Researcher: The surface this binder covers is a set of strands and adjoining loops on a DUF4926 domain-containing protein from Eikenella. The binder is a 94-residue minibinder.

The target sequence: MREYRLLDVVRLKRDWREHGLRAGSIGTVVDVYGRDAYEVEFANQRGETLALLVLHAPRDFEQYETA

The starting binder: QIRLRFRWEGMSPEEALRFDKEQLLRNLAGRISPEQRESVERIMERMIRRVAEDPEVDESILTEEDLEGLDELVRFPLLASRARALRFVEAARQ

Modelled complex:
């Protein structure tokens, strides 16, 4: 029962080959859909959108924790 | 249970950024330094002002200088918020 909010920072738990993303890629929640579904934006260091994906918690991503 | 969020259709870039600012500050309450919080407030208000004043804004509303020294919990949402705002700007031009 993990709930994510708009603009939460998350990390992919597995590769997402469709868009060349690796496990560990950092994204930001940009919309919340139904049960456990979230729209997550991944960007490069220049801030350009690499992918905008609908992902499912907890299967596809986890909360990003700073060290 | 997570609820479906209200659709953003028809929201102005300014409205989107104000919503983002409030949500981000709520998410980060107690998790970032007062300095980082002040940076979020200053940067978001400037972005809001820029989109309210000029329909032709671009990526420069958030710069690498703005992001320097910011915690990743702040940097990534700011980038995402800029991207969202620019998408609303583009939609408004249609």
């Amino acid at each position: 029962m993990r709930e994510y909010r708009l603009l939460d920072v998350v990390r992919l738990k597995r590769d997402w080959r469709e868009h060349g993303l690796r496990a560990g890629s950092i994204g930001t929640v940009v919309d919340v859909y139904g049960r456990d579904a979230y729209e997550v934006e991944f960007a490069n260091q220049r801030g350009e959108t690499l992918a905008l994906l609908v992902l499912h918690a907890p299967r596809d991503f986890e909360q990003y924790e700073t060290a | 249970q997570i609820r479906l969020r209200f659709r953003w259709e028809g929201m102005s870039p300014e409205e989107a950024l104000r919503f983002d600012k409030e949500q981000l500050l709520r998410n980060l309450a107690g998790r970032i330094s007062p300095e980082q919080r002040e940076s979020v407030e200053r940067i978001m208000e400037r972005m809001i002002r820029r989109v309210a004043e000029d329909p032709e804004v671009d990526e420069s509303i958030l710069t690498e200088e703005d992001l320097e020294g910011l915690d990743e919990l702040v940097r990534f949402p700011l980038l995402a918020s800029r991207a969202r705002a620019l998408r609303f700007v583009e939609a408004a031009r249609q």

Modeller: That surface mixes hydrophobic and polar side chains. The binder's first helix covers target Leu6 and Leu7, while its third crosses target Val9, Ile26 and Thr28 and reaches the loop around Gly47. All structures and outcomes here are a model's predictions, plausible but untested by experiment.

Researcher: Each round alters the template, the best binder so far. Round one makes Phe19→Ile and Leu73→Pro. Phe19 rests on target Leu6, and Leu73 on target Val9 and Thr66.

Modeller: The pair is predicted to be harmless, but only improvements are kept. Ile19 just grazes target Leu6, and Pro73 retains only target Thr66, so the lost packing seems dispensable.

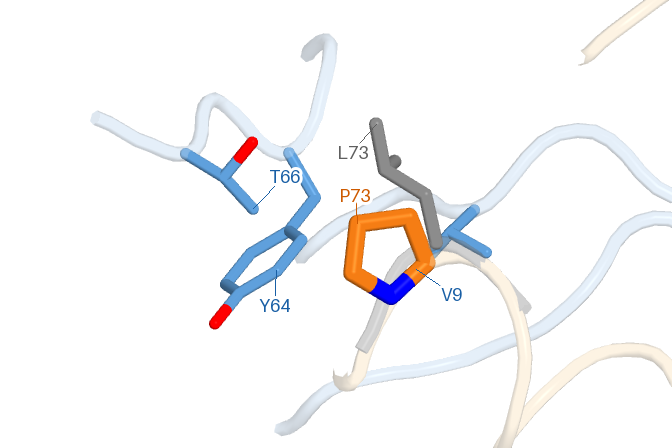
Leu73→Pro near target Val9, Tyr64 and Thr66, with the old side chain gray, the new orange and target residues blue. Only one of the repeated predictions is pictured each time, with dashes for its possible hydrogen bonds; the discussion ignores those that don't recur across predictions.

Researcher: What about Leu79→Phe and Ala80→Asp? They start against target Gly47 and Thr28, respectively.

Modeller: They are expected to hurt. Phe79 spreads across target Gln45, Arg46 and Gly47. Asp80 hydrogen-bonds to target Thr28 but approaches target Glu41, which loses its salt bridge to binder Arg87. Repulsion between the acids is a likely cause.

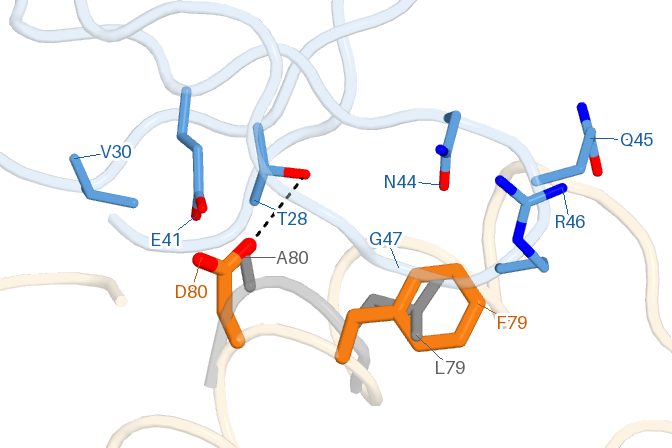
Ala80→Asp and Leu79→Phe with target Thr28, Glu41 and Gly47.

Researcher: Round three pairs Gln1→Trp with Asp20→Phe. Gln1 has no lasting contact, and Asp20 touches target Leu7.

Modeller: This is predicted to be harmful. Trp1 finds no partner, while Phe20 covers target Leu6 and Leu7. The contacts don't explain the setback.

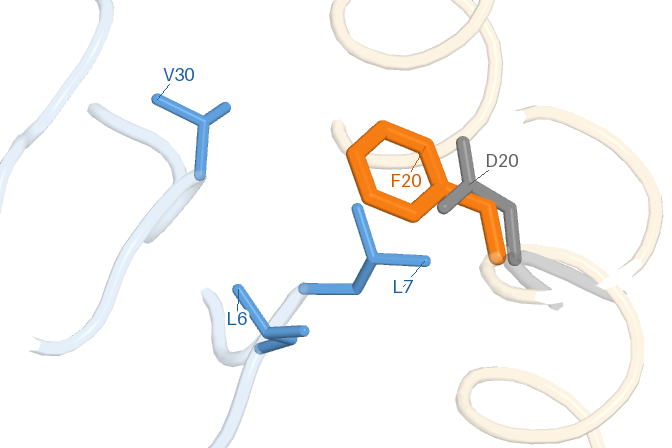
Asp20→Phe beside target Leu6, Leu7 and Val30.

Researcher: Next come Leu79→Trp and Arg84→Gln. Leu79 meets target Gly47, and Arg84 lies against target Val30.

Modeller: These are expected to help, and both enter the template. Trp79 covers target Arg46 and Gly47, binder Arg82 gains a hydrogen bond to that glycine's backbone, and Gln84 has no stable contact. A broad ring may suit this loop, though either change could be responsible.

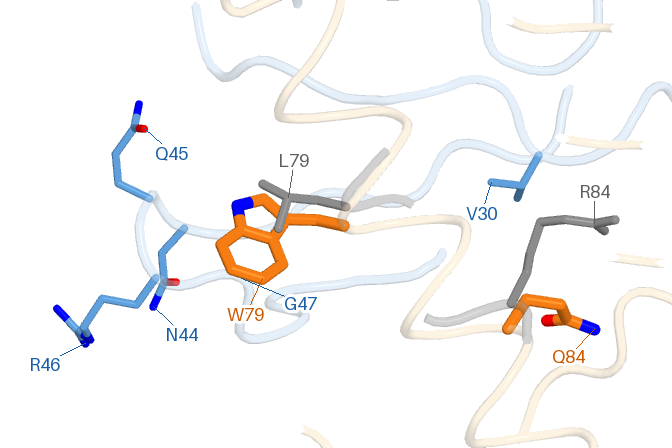
Leu79→Trp and Arg84→Gln with target Val30, Arg46 and Gly47.

Researcher: And Gln23→Asn with Arg75→Lys? Gln23 sits on target Leu6, and Arg75 hydrogen-bonds to target Gln45.

Modeller: Together they are predicted to be very harmful. The binder can no longer be placed reliably. Both changes preserve chemical class but shorten the side chain, so reach may matter.

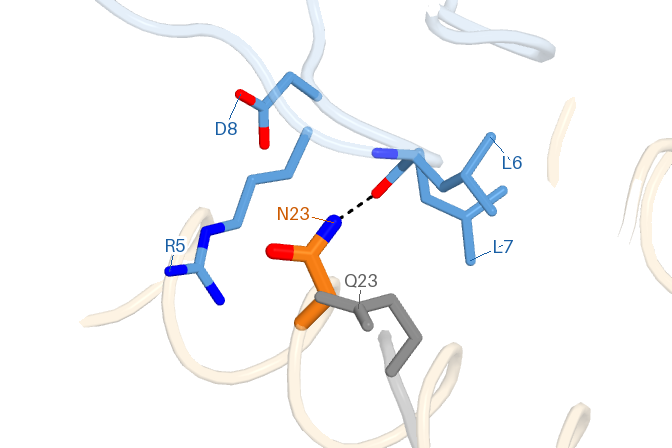
Gln23→Asn near target Arg5, Leu6, Leu7 and Asp8.

Researcher: Round six has Ile2→Leu and Leu4→Met. In the template, Ile2 touches target Leu52, and Leu4 target Glu39.

Modeller: This round is expected to be harmless, and the template stands. Leu2 loses its contact and Met4 settles on target Tyr33, suggesting an adaptable end of the binder.

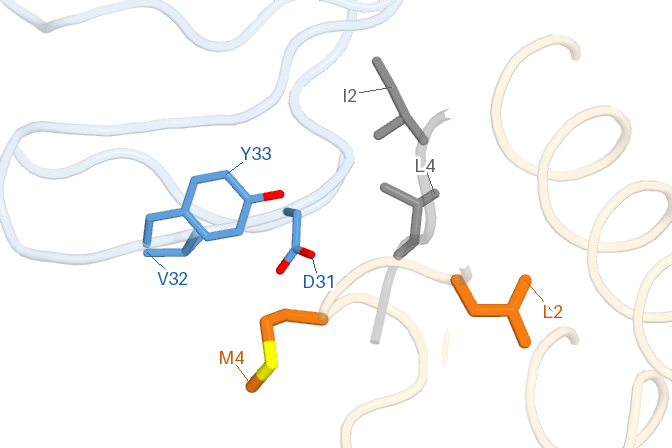
Ile2→Leu and Leu4→Met near target Asp31, Val32 and Tyr33, with the old binder overlaid on the new pose.

Researcher: How do Glu72→Thr and Phe76→Leu fare? Glu72 hydrogen-bonds to target Tyr64. Phe76 covers target Ile26, and its backbone bonds to target Thr28.

Modeller: They are expected to hurt badly. No trustworthy arrangement of the complex emerges. Losing the long acidic side chain, the aromatic ring or both may unseat the third helix.

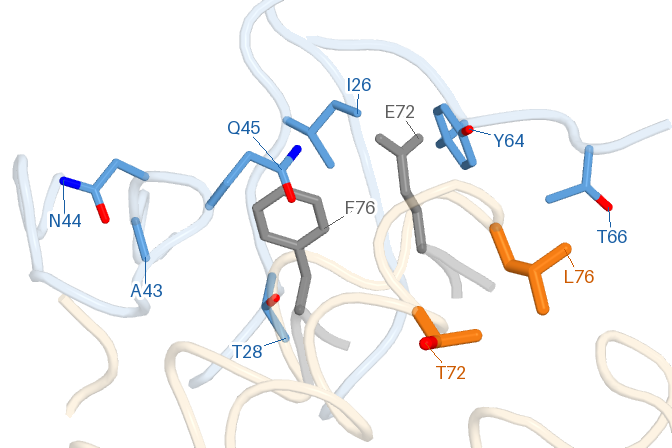
Glu72→Thr and Phe76→Leu overlaid on the template's pose, with target Ile26, Thr28 and Tyr64.

Researcher: Round eight brings Asp20→Leu and Pro77→Ala. Asp20 touches target Leu7, and Pro77 meets target Leu7, Val9 and Thr28.

Modeller: The combination is predicted to be helpful and becomes the template. Leu20 covers target Leu6 and Leu7, Ala77 only brushes the proline's partners, and binder Phe76 gains target Val9. Leucine plausibly suits this greasy patch better than an acid. However, phenylalanine reaches the same leucines in round three, so shape or the change at 77 may matter too.

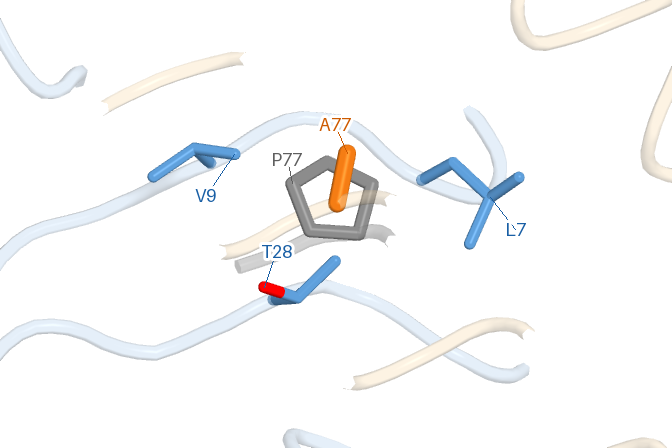
Pro77→Ala with target Leu7, Val9 and Thr28.

Researcher: What of Trp8→Tyr and Leu24→Trp? Trp8 lies on target Leu6 and hydrogen-bonds to target Asp31, while Leu24 touches target Leu7.

Modeller: That pair is expected to hurt. Tyr8 bonds to the backbone of target Val30 but leaves target Leu6. Trp24 keeps target Leu7, while binder Phe19 and Asn27 lose contacts with target Leu6. A looser hold on that leucine is the likely cost.

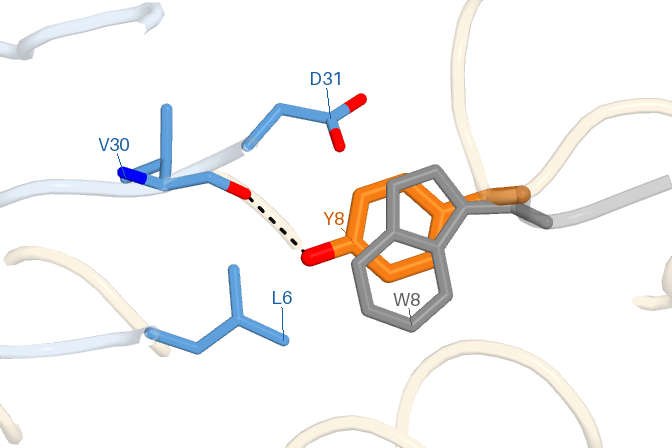
Trp8→Tyr beside target Leu6, Val30 and Asp31.

Researcher: Round ten makes Arg7→Glu and Ala80→Leu. Arg7 touches target Leu6 and forms a salt bridge with target Asp31. Ala80 sits on target Thr28.

Modeller: It is predicted to be severely harmful, leaving the binder's position uncertain. Glu7 might repel target Asp31, and Leu80 might crowd a space that fits alanine.

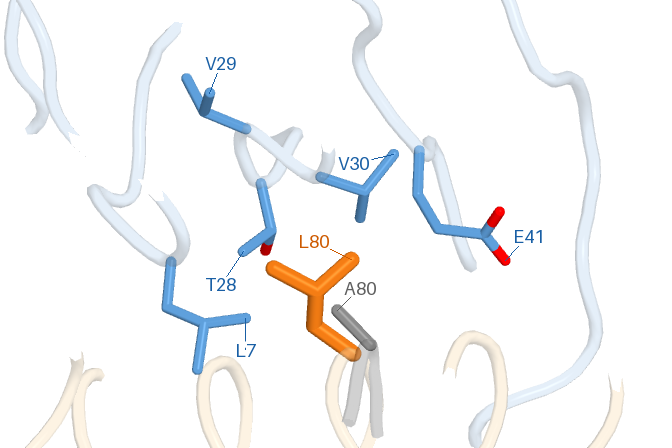
Ala80→Leu overlaid on the template's pose, with target Thr28, Val30 and Glu41.

Researcher: Then Glu64→Trp and Arg82→Asn? Glu64 rests against target Arg46, and Arg82 bonds to the backbone of target Gly47.

Modeller: These are expected to hurt greatly. Trp64 contacts target Gln45 and Arg46, but Asn82 loses the backbone bond and binder Trp79 comes off target Arg46. The new contacts apparently cannot replace the old grip on this loop.

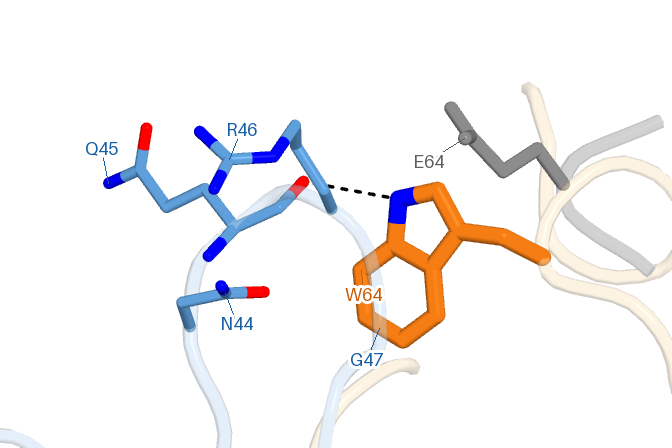
Glu64→Trp at target Gln45, Arg46 and Gly47.

Researcher: Round twelve combines Asn27→Phe and Leu73→Thr. Asn27 hydrogen-bonds to the target's Arg5, Asp8 and Leu6 backbone. Leu73 touches target Val9, Tyr64 and Thr66.

Modeller: This is predicted to be very harmful. Phe27 merely leans on target Asp8, and Thr73 keeps only target Val9. Since round one tolerates proline at 73, the lost hydrogen bonds are the likelier cause.

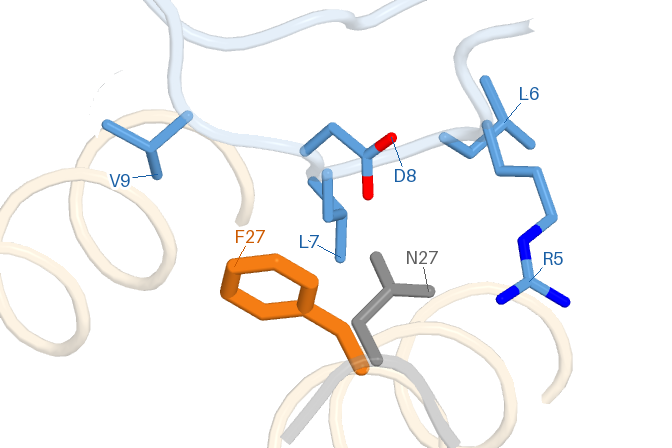
Asn27→Phe with target Arg5, Leu6 and Asp8.

Researcher: What happens with Ile2→Leu and Phe76→Gln? Ile2 now has no regular partner, while Phe76 lies against target Val9, Ile26 and Gln45.

Modeller: They are expected to hurt. Gln76 keeps target Val9, Ile26 and the bond to Thr28, but binder Glu72 loses its hydrogen bonds to target Gln45 and Tyr64. With Leu2 tolerated earlier, suspicion falls on the missing ring.

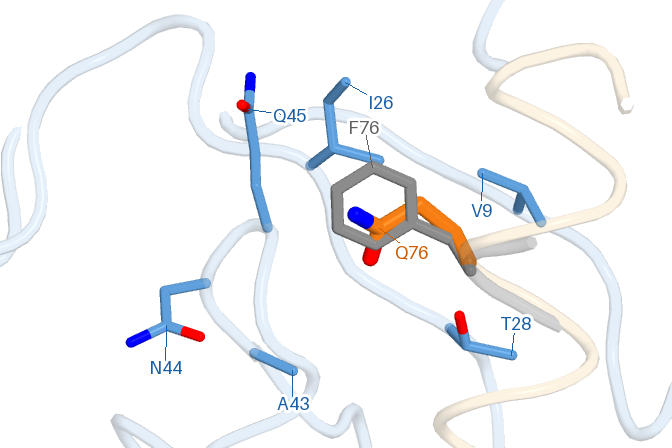
Phe76→Gln among target Val9, Ile26, Thr28 and Gln45.

Researcher: Round fourteen pairs Leu24→Lys with Phe76→Leu. Leu24 touches target Leu7, and Phe76 has the partners just described.

Modeller: The pair is predicted to be highly harmful, with no dependable placement. Lysine would put charge against a hydrophobic residue, and both rounds containing Leu76 fare alike, though neither isolates it.

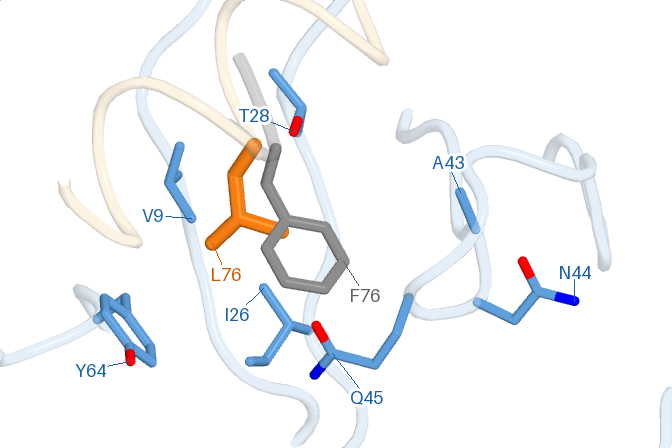
Phe76→Leu overlaid on the template's pose, with target Val9, Ile26 and Gln45.

Researcher: And Glu64→Phe with Trp79→Tyr? Both old residues touch target Arg46, and Trp79 also covers target Gly47.

Modeller: They are predicted to be harmless, so the template stays. Phe64 makes no persistent contact, but Tyr79 covers target Gln45 through Gly47 and bonds to that glutamine's backbone. Another aromatic ring seems able to serve here.

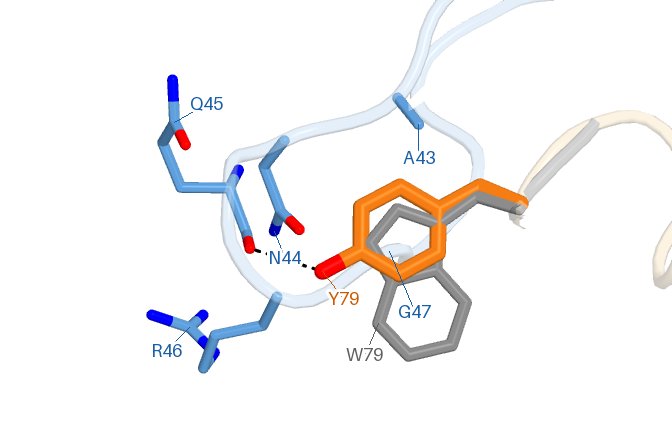
Trp79→Tyr against target Gln45, Arg46 and Gly47.

Researcher: Round sixteen makes Ser81→Thr and Gln84→Asp. Ser81 skims target Leu7, and Gln84 now rests on target Val30.

Modeller: These are expected to hurt badly. Thr81 and Asp84 make only glancing contact, and binder Glu72 and Phe76 lose target Gln45. Both new residues are poor helix formers and might disturb the third helix, though the contacts alone hardly explain so large a drop.

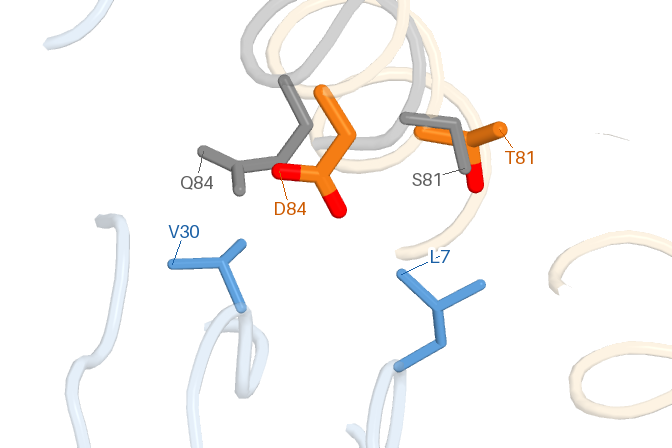
Ser81→Thr and Gln84→Asp near target Leu7 and Val30.

Researcher: How about Asn27→Asp and Trp79→Tyr? Asn27 bonds to target Arg5, Leu6 and Asp8, and Trp79 covers target Arg46 and Gly47.

Modeller: This round is predicted to be very harmful, and no reliable complex results. Tyr79 is tolerated in round fifteen, which points toward Asp27. It lacks asparagine's side-chain hydrogen-bond donor and could repel target Asp8.

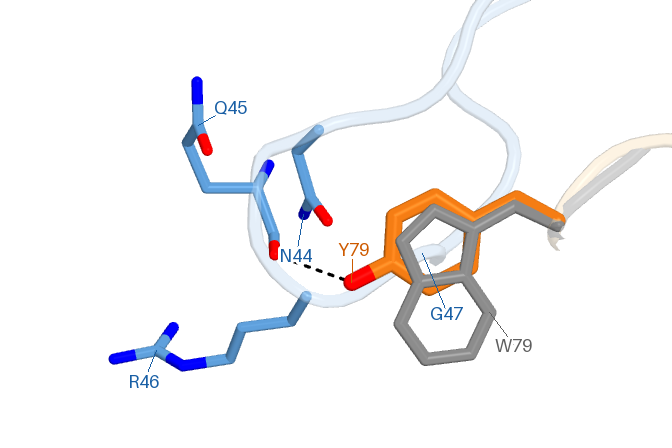
Trp79→Tyr beside target Asn44, Gln45, Arg46 and Gly47.

Researcher: Which design comes out best overall?

Modeller: The template from round eight, carrying Asp20→Leu, Pro77→Ala, Leu79→Trp and Arg84→Gln. It is predicted to be far better than the start, and its interface is modelled with confidence.

Its sequence: QIRLRFRWEGMSPEEALRFLKEQLLRNLAGRISPEQRESVERIMERMIRRVAEDPEVDESILTEEDLEGLDELVRFALWASRAQALRFVEAARQ

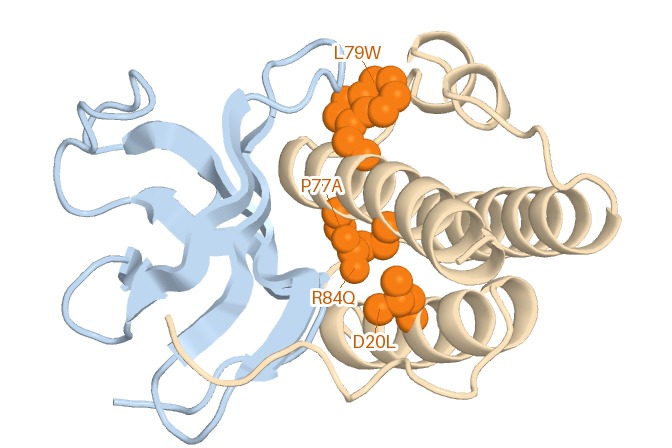
The final complex, with the target pale blue, the binder pale orange and the changed side chains as orange spheres.

Researcher: So what does this target want from a binder?

Modeller: The changes come in pairs, so preferences at single positions are inferences. The predictions favor hydrophobic cover for target Leu6 and Leu7, supplied by binder Trp8, Leu20 and Leu24. Beside them, they favor keeping binder Gln23 and a neutral amide at 27 that can both donate and accept hydrogen bonds.

On the binder's third helix, they favor phenylalanine at 76 over target Val9 and Ile26, with Glu72 bonding nearby, and small side chains at 77 and 80. The target loop from Gln45 to Gly47 appears to suit tryptophan or tyrosine at binder position 79, with binder Arg82 reaching its backbone. Binder positions 2, 4, 19 and 73 look more forgiving.

The predictions argue against acids at binder positions 7, 27 and 80, which face target Asp31, Asp8 and Glu41. They also disfavor the pairs that put lysine or tryptophan at binder position 24, shorten 23 and 75, or introduce Thr81 with Asp84.